Substitutions in a nanobody against a bacterial HicB-like antitoxin

The nanobody covered a surface of its target, a bacterial HicB-like antitoxin domain-containing protein, that ran from a set of strands and an acidic loop across to a helix bearing both hydrophobic and acidic side chains. All structures and binding effects here were computed, not measured, and may be mistaken.

Target sequence: MKFSMGQRQETIYSYTVLFEPAEEGGYVVHVPSLPGCVTQGETFEEARAMAEDVIQLYIETLKDSGDDVPVERENIIVSRVATKIFA

Starting nanobody sequence: EVQLAESGGGLVEPGGSLRLSCAASGRTIDDYAMGWGRQAPGKQRELVATILTAGRAFYVDSVKGRFTISRDNAKNTVYLQMNSLKPEDTAVYYCNAVLETISDDPSYSWGQGTQVTVSS

Predicted complex (target, then binder):
Amino acid sequence: MKFSMGQRQETIYSYTVLFEPAEEGGYVVHVPSLPGCVTQGETFEEARAMAEDVIQLYIETLKDSGDDVPVERENIIVSRVATKIFA
Amino acid sequence: EVQLAESGGGLVEPGGSLRLSCAASGRTIDDYAMGWGRQAPGKQRELVATILTAGRAFYVDSVKGRFTISRDNAKNTVYLQMNSLKPEDTAVYYCNAVLETISDDPSYSWGQGTQVTVSS
């Protein structure tokens, strides 16, 4: 269905984000589906806000360059797996 | 820990140019995504540009075509070339380093900032 001139189109991009507590305090933020997409925040709330900002900047640059924007599939499972290695 | 020291800020007329430098010490920047943020009075700090370890650069829309970020790992330094400056670019500019890969010792740093003022 088409909308009138006052309606804009938007696309929602959703990505898994990893928050690493940093030694100096705060968090380093990684976005596994976007290679090199990193940022930080001094609190968890700030780090989440910065994650949104850096993802937007990353995606907009990819679109401006004509590059494909990675799509993160909804069925990703995150888990920890342990293994033992003998020296 | 990476320590960052910015320089190159100053007063410039609209349409002018400045080149900011960010000298890193304590560790090499080879494994860090480097970048610049800025904070205008009464506003939150915003990201401006980022350059990855592989050299690809990302920019916020408001500076595309005017600003260029670059890195020189041999000199442990990052630059921001700012052209066609506008009054809206007035802010304290901060250099940023974020360890690009997941690590058992994650790390990030901000510098102390350098003032850029664009005014007649």

Residues are numbered sequentially along each chain, without an antibody scheme. At the outset, the binder's CDR3 lay over the target's strands around E20, V28, H30, V38 and Q40, beside the loop carrying E23 and E24. Its CDR2 met the target's helix at L57, Y58 and T61. Each candidate was made from the best design so far, called the reference, and compared with it.

Applied to the starting binder, F58M was predicted to benefit binding. This CDR2 position rested against target L57, Y58 and T61 both before and after the substitution. Methionine is hydrophobic but more flexible than phenylalanine, so it may have fitted the helix more comfortably. Elsewhere, binder E1 and D61 no longer sat near the like charges of target E24 and D64. This candidate became the reference.

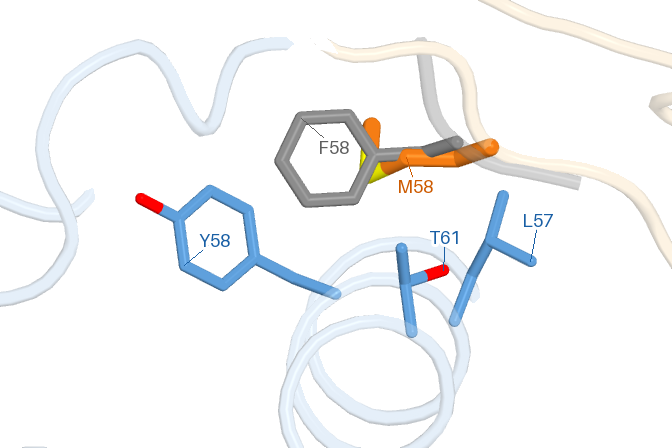
F58M beside target L57, Y58 and T61, with the old side chain in gray, the new one in orange and target residues in blue. Throughout, dashed lines are the polar contacts of just the one model drawn; the text goes by what most predictions agree on, which may be fewer bonds.

The M58F/P106G candidate looked like a worse binder than the reference in the prediction. In CDR3, glycine traded the proline's contacts with target E20 and V28 for backbone hydrogen bonds to target E20, P21 and E23. The restored phenylalanine touched the same helix residues as before. Undoing the earlier gain could explain the decline, leaving the glycine's own effect unclear. Neither substitution was kept.

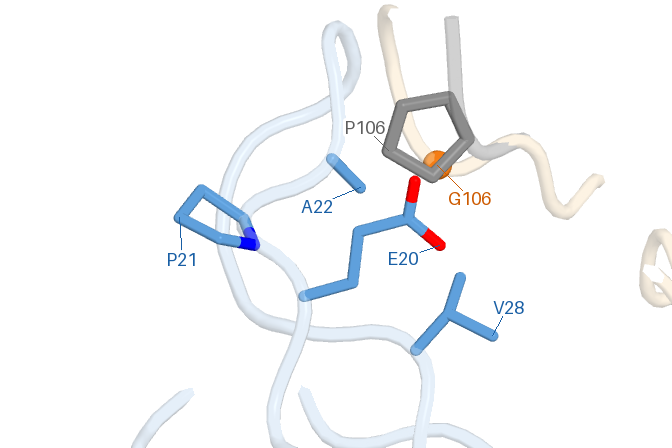
P106G with target E20, P21, A22 and V28.

The model said that D105L weakened the interface. Binder D105 in CDR3 had sat near target E23, another negative charge, whereas leucine found no lasting contact. Although that repulsion was gone, binder S103 lost its backbone hydrogen bond to target E20, and binder P106 came away from target E20 and V28. A hydrophobic residue without a partner may have unsettled the loop. The reference kept D105.

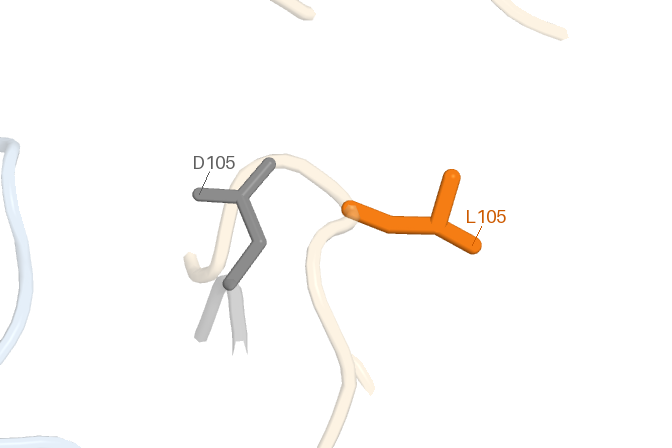
D105L, with the old binder laid onto the new pose and no target residue near enough to draw.

For this binder, T101S/P106G was expected to help binding. Serine, like the threonine it replaced in CDR3, only grazed target E20 and H30. Glycine again bonded through its backbone to target E20 and to the main chain of target P21 and E23. Unlike proline, glycine has an amide hydrogen to donate and can bend freely, which probably suited this pairing, though neither substitution was tested alone. Both joined M58 in the new reference.

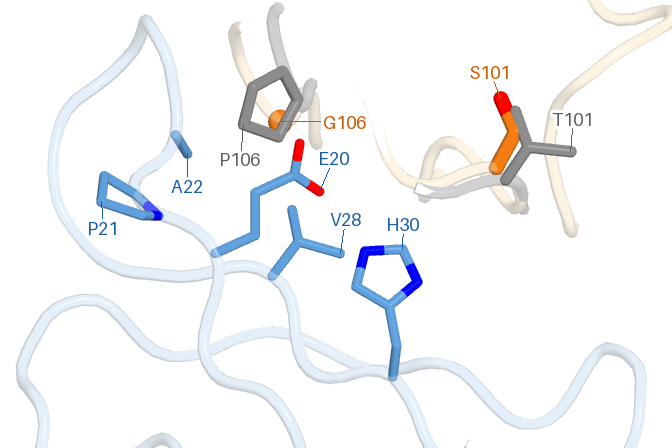
P106G and T101S near target E20, P21, V28 and H30.

The thing to know about S101G/G106N/S107D was that it greatly weakened the predicted interaction. Binder N106 hydrogen-bonded to target E20 and touched target V28, but the main-chain pairing with target P21 and E23 disappeared. Binder D107 placed a negative charge beside target E24, while position 101 stayed peripheral. Lost pairing and added repulsion were both plausible causes, and the candidate was dropped.

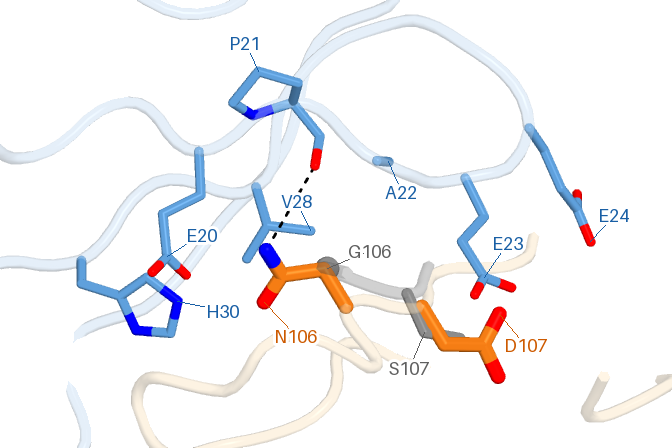
G106N and S107D with target E20, P21, E23, E24 and V28.

Applied to the reference, L52T/S103G/D105R was predicted to be beneficial. Binder T52 in CDR2 kept the contact with target G36, and binder G103 kept the backbone hydrogen bond to target E20. Arginine lay against target E23 as the aspartate had, but with the opposite charge, and binder I102 gained a contact with target L18. Better charge matching was a reasonable explanation, although the individual effects could not be separated. All three substitutions were carried forward.

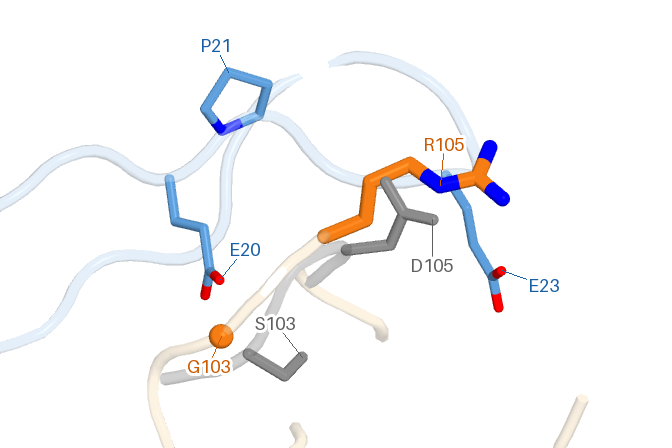
D105R and S103G beside target E20, P21 and E23.

As modelled, the A33D/D104F candidate looked like a far worse binder than the reference. In CDR1, alanine had scarcely reached target V38, whereas aspartate pressed against it, and binder E100 lost its own contact with that valine. Binder position 104 remained at the fringe of target E20. A carboxylate is costly to strip of water against a hydrophobic side chain, which may explain the loss, though the phenylalanine could also have contributed. Both were discarded.

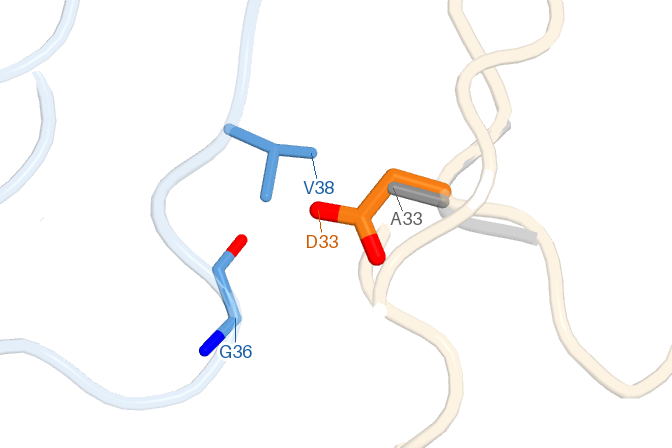
A33D next to target G36 and V38.

According to the model, E100N/I102H/Y108Q severely weakened the interface. In the reference, these CDR3 residues spanned the strands: binder E100 met target H30, G36 and V38, binder I102 covered target L18, E20 and H30, and binder Y108 lay across target A22, E24, V28 and Q40. The candidate could not be placed reliably on the target, so its contacts offered no way to divide the blame. The reference stood.

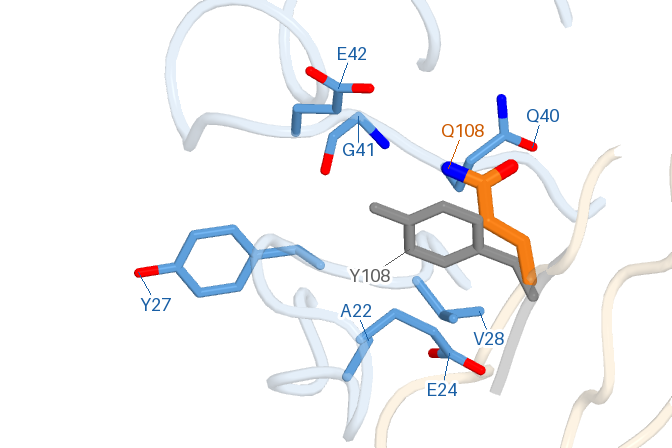
Y108Q, with the variant laid onto the earlier design's pose, near target A22, E24, V28 and Q40.

For this binder, T52H/I102R was computed to hinder binding. Histidine still touched target G36, and arginine still lay on target L18, E20 and H30, so the contacts did not explain the result. Being near target E20 was apparently not enough for the added positive charge to rescue the pair, and neither substitution was retained.

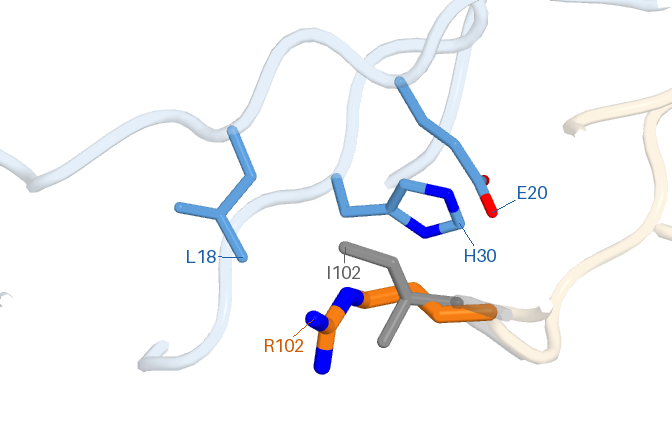
I102R with target L18, E20 and H30.

The main point about T52V/Y108V was that it weakened the modelled interaction. Binder V52 preserved the contact with target G36. Binder V108 kept a backbone hydrogen bond to target E24 and still touched target Q40, but lost the tyrosine's reach to target A22 and V28 and its hydrogen bond to the backbone of target G25. Valine was probably too short to cover this patch. The candidate was set aside.

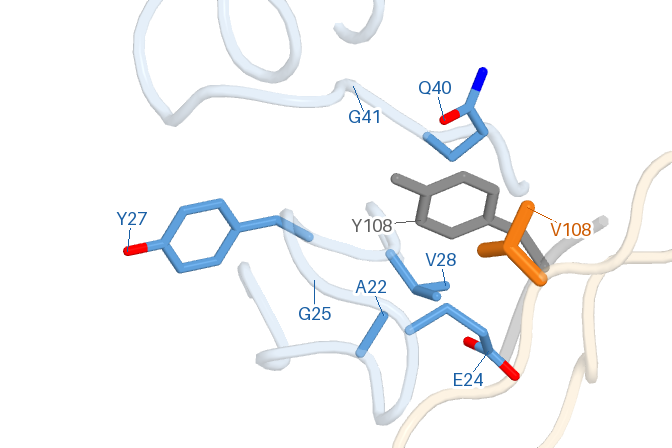
Y108V among target A22, E24, G25, V28 and Q40.

Applied to the reference, D104S was predicted to be neutral for binding. Both side chains only brushed target E20, and no other contact changed. This CDR3 position seemed to contribute little directly, even though its neighbours engaged the target. The reference retained D104.

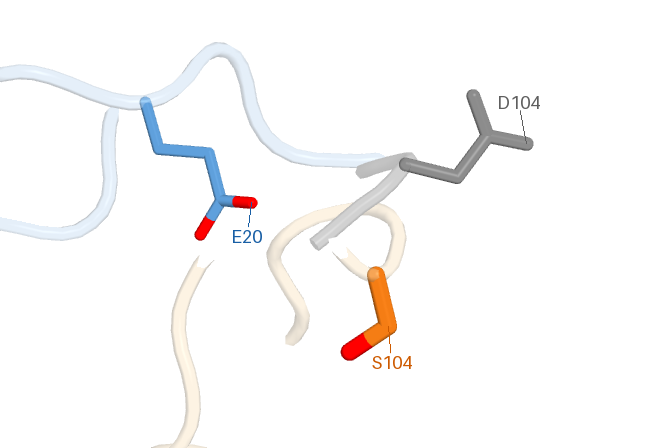
D104S beside target E20.

The R56N/G103H/R105E candidate came out as a poorer predicted binder than the reference. In CDR2, asparagine gave up the arginine's contact with target Y58 and its salt bridge to target D67. In CDR3, histidine lost the backbone hydrogen bond to target E20, and glutamate set a negative charge against target E23. Any of these could have mattered, and together the substitutions made the binder more negative against an acidic surface. None was kept.

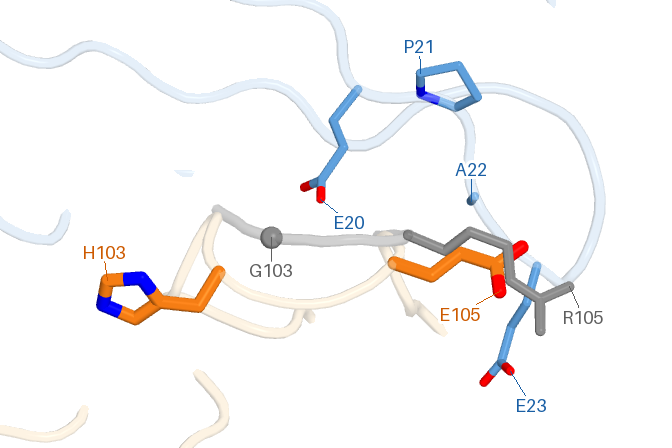
R105E and G103H with target E20, P21, A22 and E23.

The model indicated that Y59V/N96D/G106S weakened the interface. Binder position 59 stayed marginal to target L57, and binder D96 gained a hydrogen bond to target Q40. Serine kept the main-chain bond to target E23 but lost the one to target P21, while binder R105 and S107 both let go of target E23. This looser hold may have outweighed the gains, which included binder L47 touching target D53 and V54. The reference was unchanged.

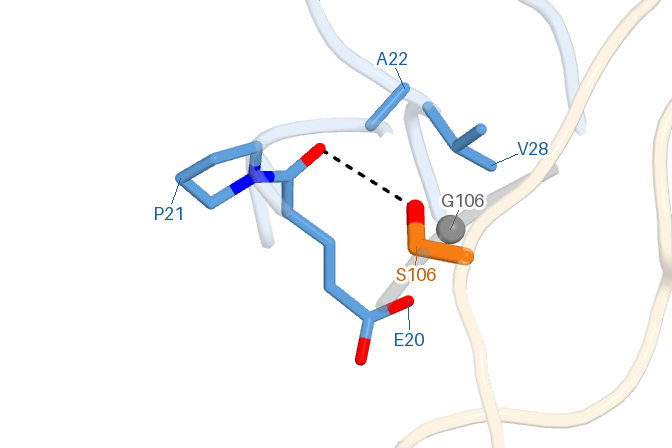
G106S near target E20, P21, A22 and V28.

For this binder, L99E/G106F/Y108D was expected to hinder binding badly. Binder L99 had only skimmed target V28, H30 and V38, but binder G106 and Y108 had both been hydrogen-bonded around the acidic loop. No dependable pose emerged for the candidate. Added negative charges, bulk in place of glycine and the missing tyrosine ring were all possible causes, and the candidate was rejected.

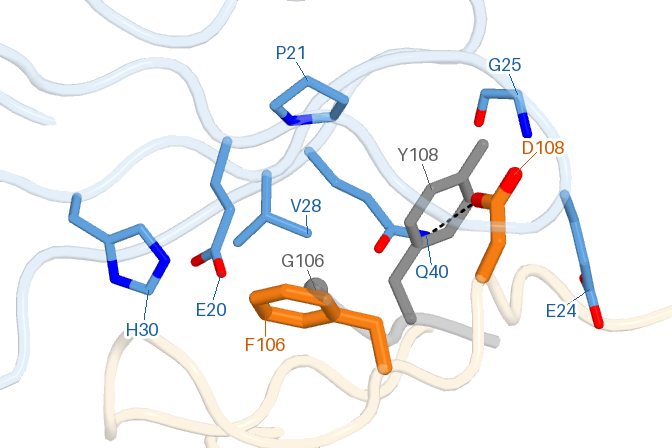
Y108D and G106F with target E20, P21, E24, G25, V28 and Q40.

What stood out about V98N/I102W was that it sharply weakened the computed interaction. Binder V98 had nestled against target V28, V38 and T39. The candidate adopted a different pose, in which asparagine merely skirted target P35, G36 and Y58, and tryptophan held none of the isoleucine's contacts. A polar group on a largely hydrophobic patch, an oversized ring, or both may have dislodged CDR3. Neither substitution went forward.

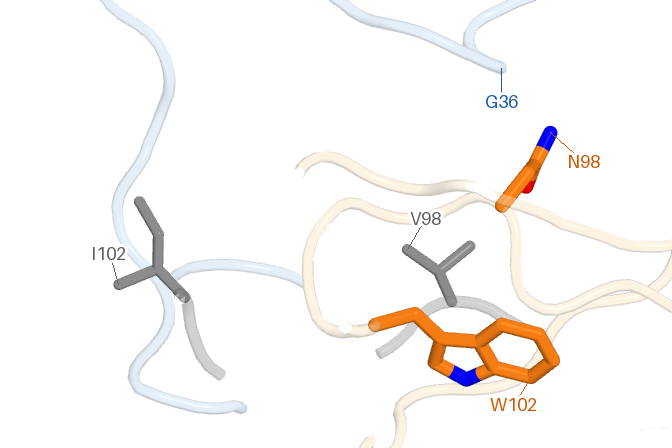
V98N and I102W near target G36, with the old binder laid onto the new pose.

Applied on its own, Y108M was predicted to be detrimental to binding. Methionine still covered target A22, V28 and Q40 and kept the backbone hydrogen bond to target E24. However, the bond to the backbone of target G25 vanished, as did the one between binder S107 and target E23. This single substitution suggested that hydrophobic coverage was not enough, and that the tyrosine's hydroxyl or rigid ring mattered. Y108 stayed.

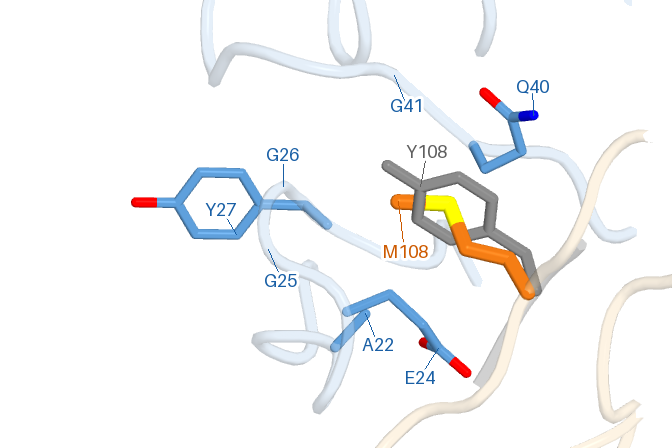
Y108M among target A22, E24, G25, G26 and Q40.

In the prediction, the R56K candidate looked like neither a better nor a worse binder than the reference. Lysine still leaned on target Y58 but formed no salt bridge with target D67. Elsewhere, binder N96 gained a hydrogen bond to target Q40 and binder S107 lost one to target E23. The salt bridge therefore seemed dispensable, at least with a long, positive side chain in place. The reference kept R56.

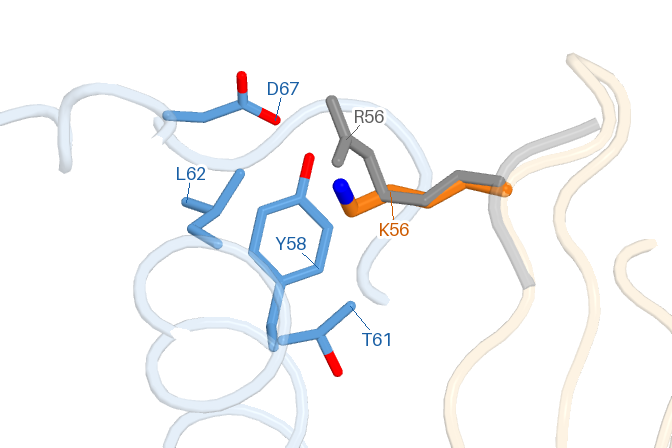
R56K with target Y58, T61, L62 and D67.

The model said that E100Q/I102T greatly weakened the interface. Glutamine still touched target V38, but lost the glutamate's contact with target G36 and its backbone hydrogen bond to target H30. Threonine, smaller and more polar than isoleucine, had no stable hold on target L18, E20 or H30. This stretch of CDR3 appeared to have loosened from the strands, through either substitution or both, and the candidate was dropped.

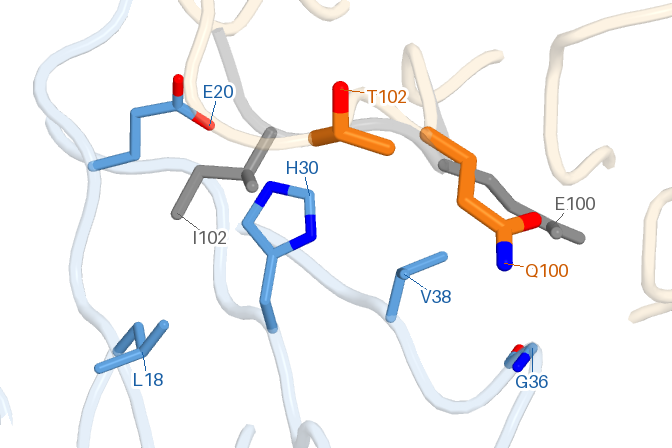
E100Q and I102T with target L18, E20, H30, G36 and V38.

The best design overall carried L52T/F58M/T101S/S103G/D105R/P106G. It was predicted to bind far better than the starting nanobody, with moderate confidence in the modelled interface.

Final sequence: EVQLAESGGGLVEPGGSLRLSCAASGRTIDDYAMGWGRQAPGKQRELVATITTAGRAMYVDSVKGRFTISRDNAKNTVYLQMNSLKPEDTAVYYCNAVLESIGDRGSYSWGQGTQVTVSS

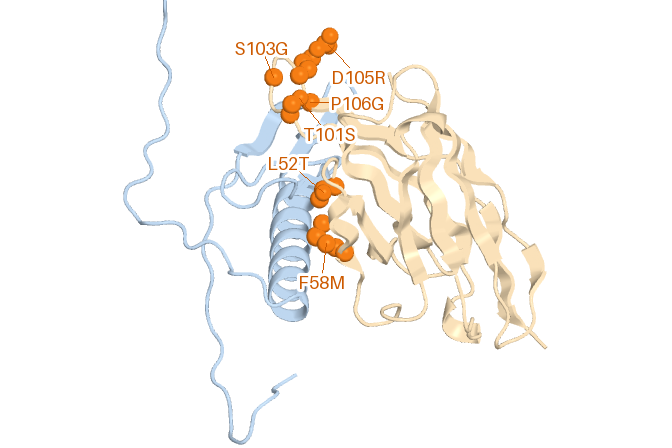
The whole final complex, with the target in pale blue, the binder in pale orange and the side chains that differ from the start as orange spheres.

Against this target, the predictions favored a CDR3 that covered the strands with well-fitted side chains: binder V98 on target V28, V38 and T39, binder E100 by target H30, G36 and V38, and binder I102 on target L18, E20 and H30. Every candidate that replaced I102 fared worse, though always with other substitutions present. The evidence was more direct for tyrosine at binder position 108, which combined broad coverage with a hydrogen bond to the backbone of target G25.

Along the acidic loop, the favored designs had glycine at binder position 106 for main-chain pairing, small residues at 101 and 103, arginine at 105 and serine at 107, preferences inferred from grouped substitutions. On the helix, the predictions preferred methionine to phenylalanine at binder position 58 and accepted either arginine or lysine at 56. They disfavored candidates that put new negative charges near target E23, E24 or V38, placed leucine at binder position 105, added a side chain at 106, or gave up the fit of binder V98, I102 and Y108.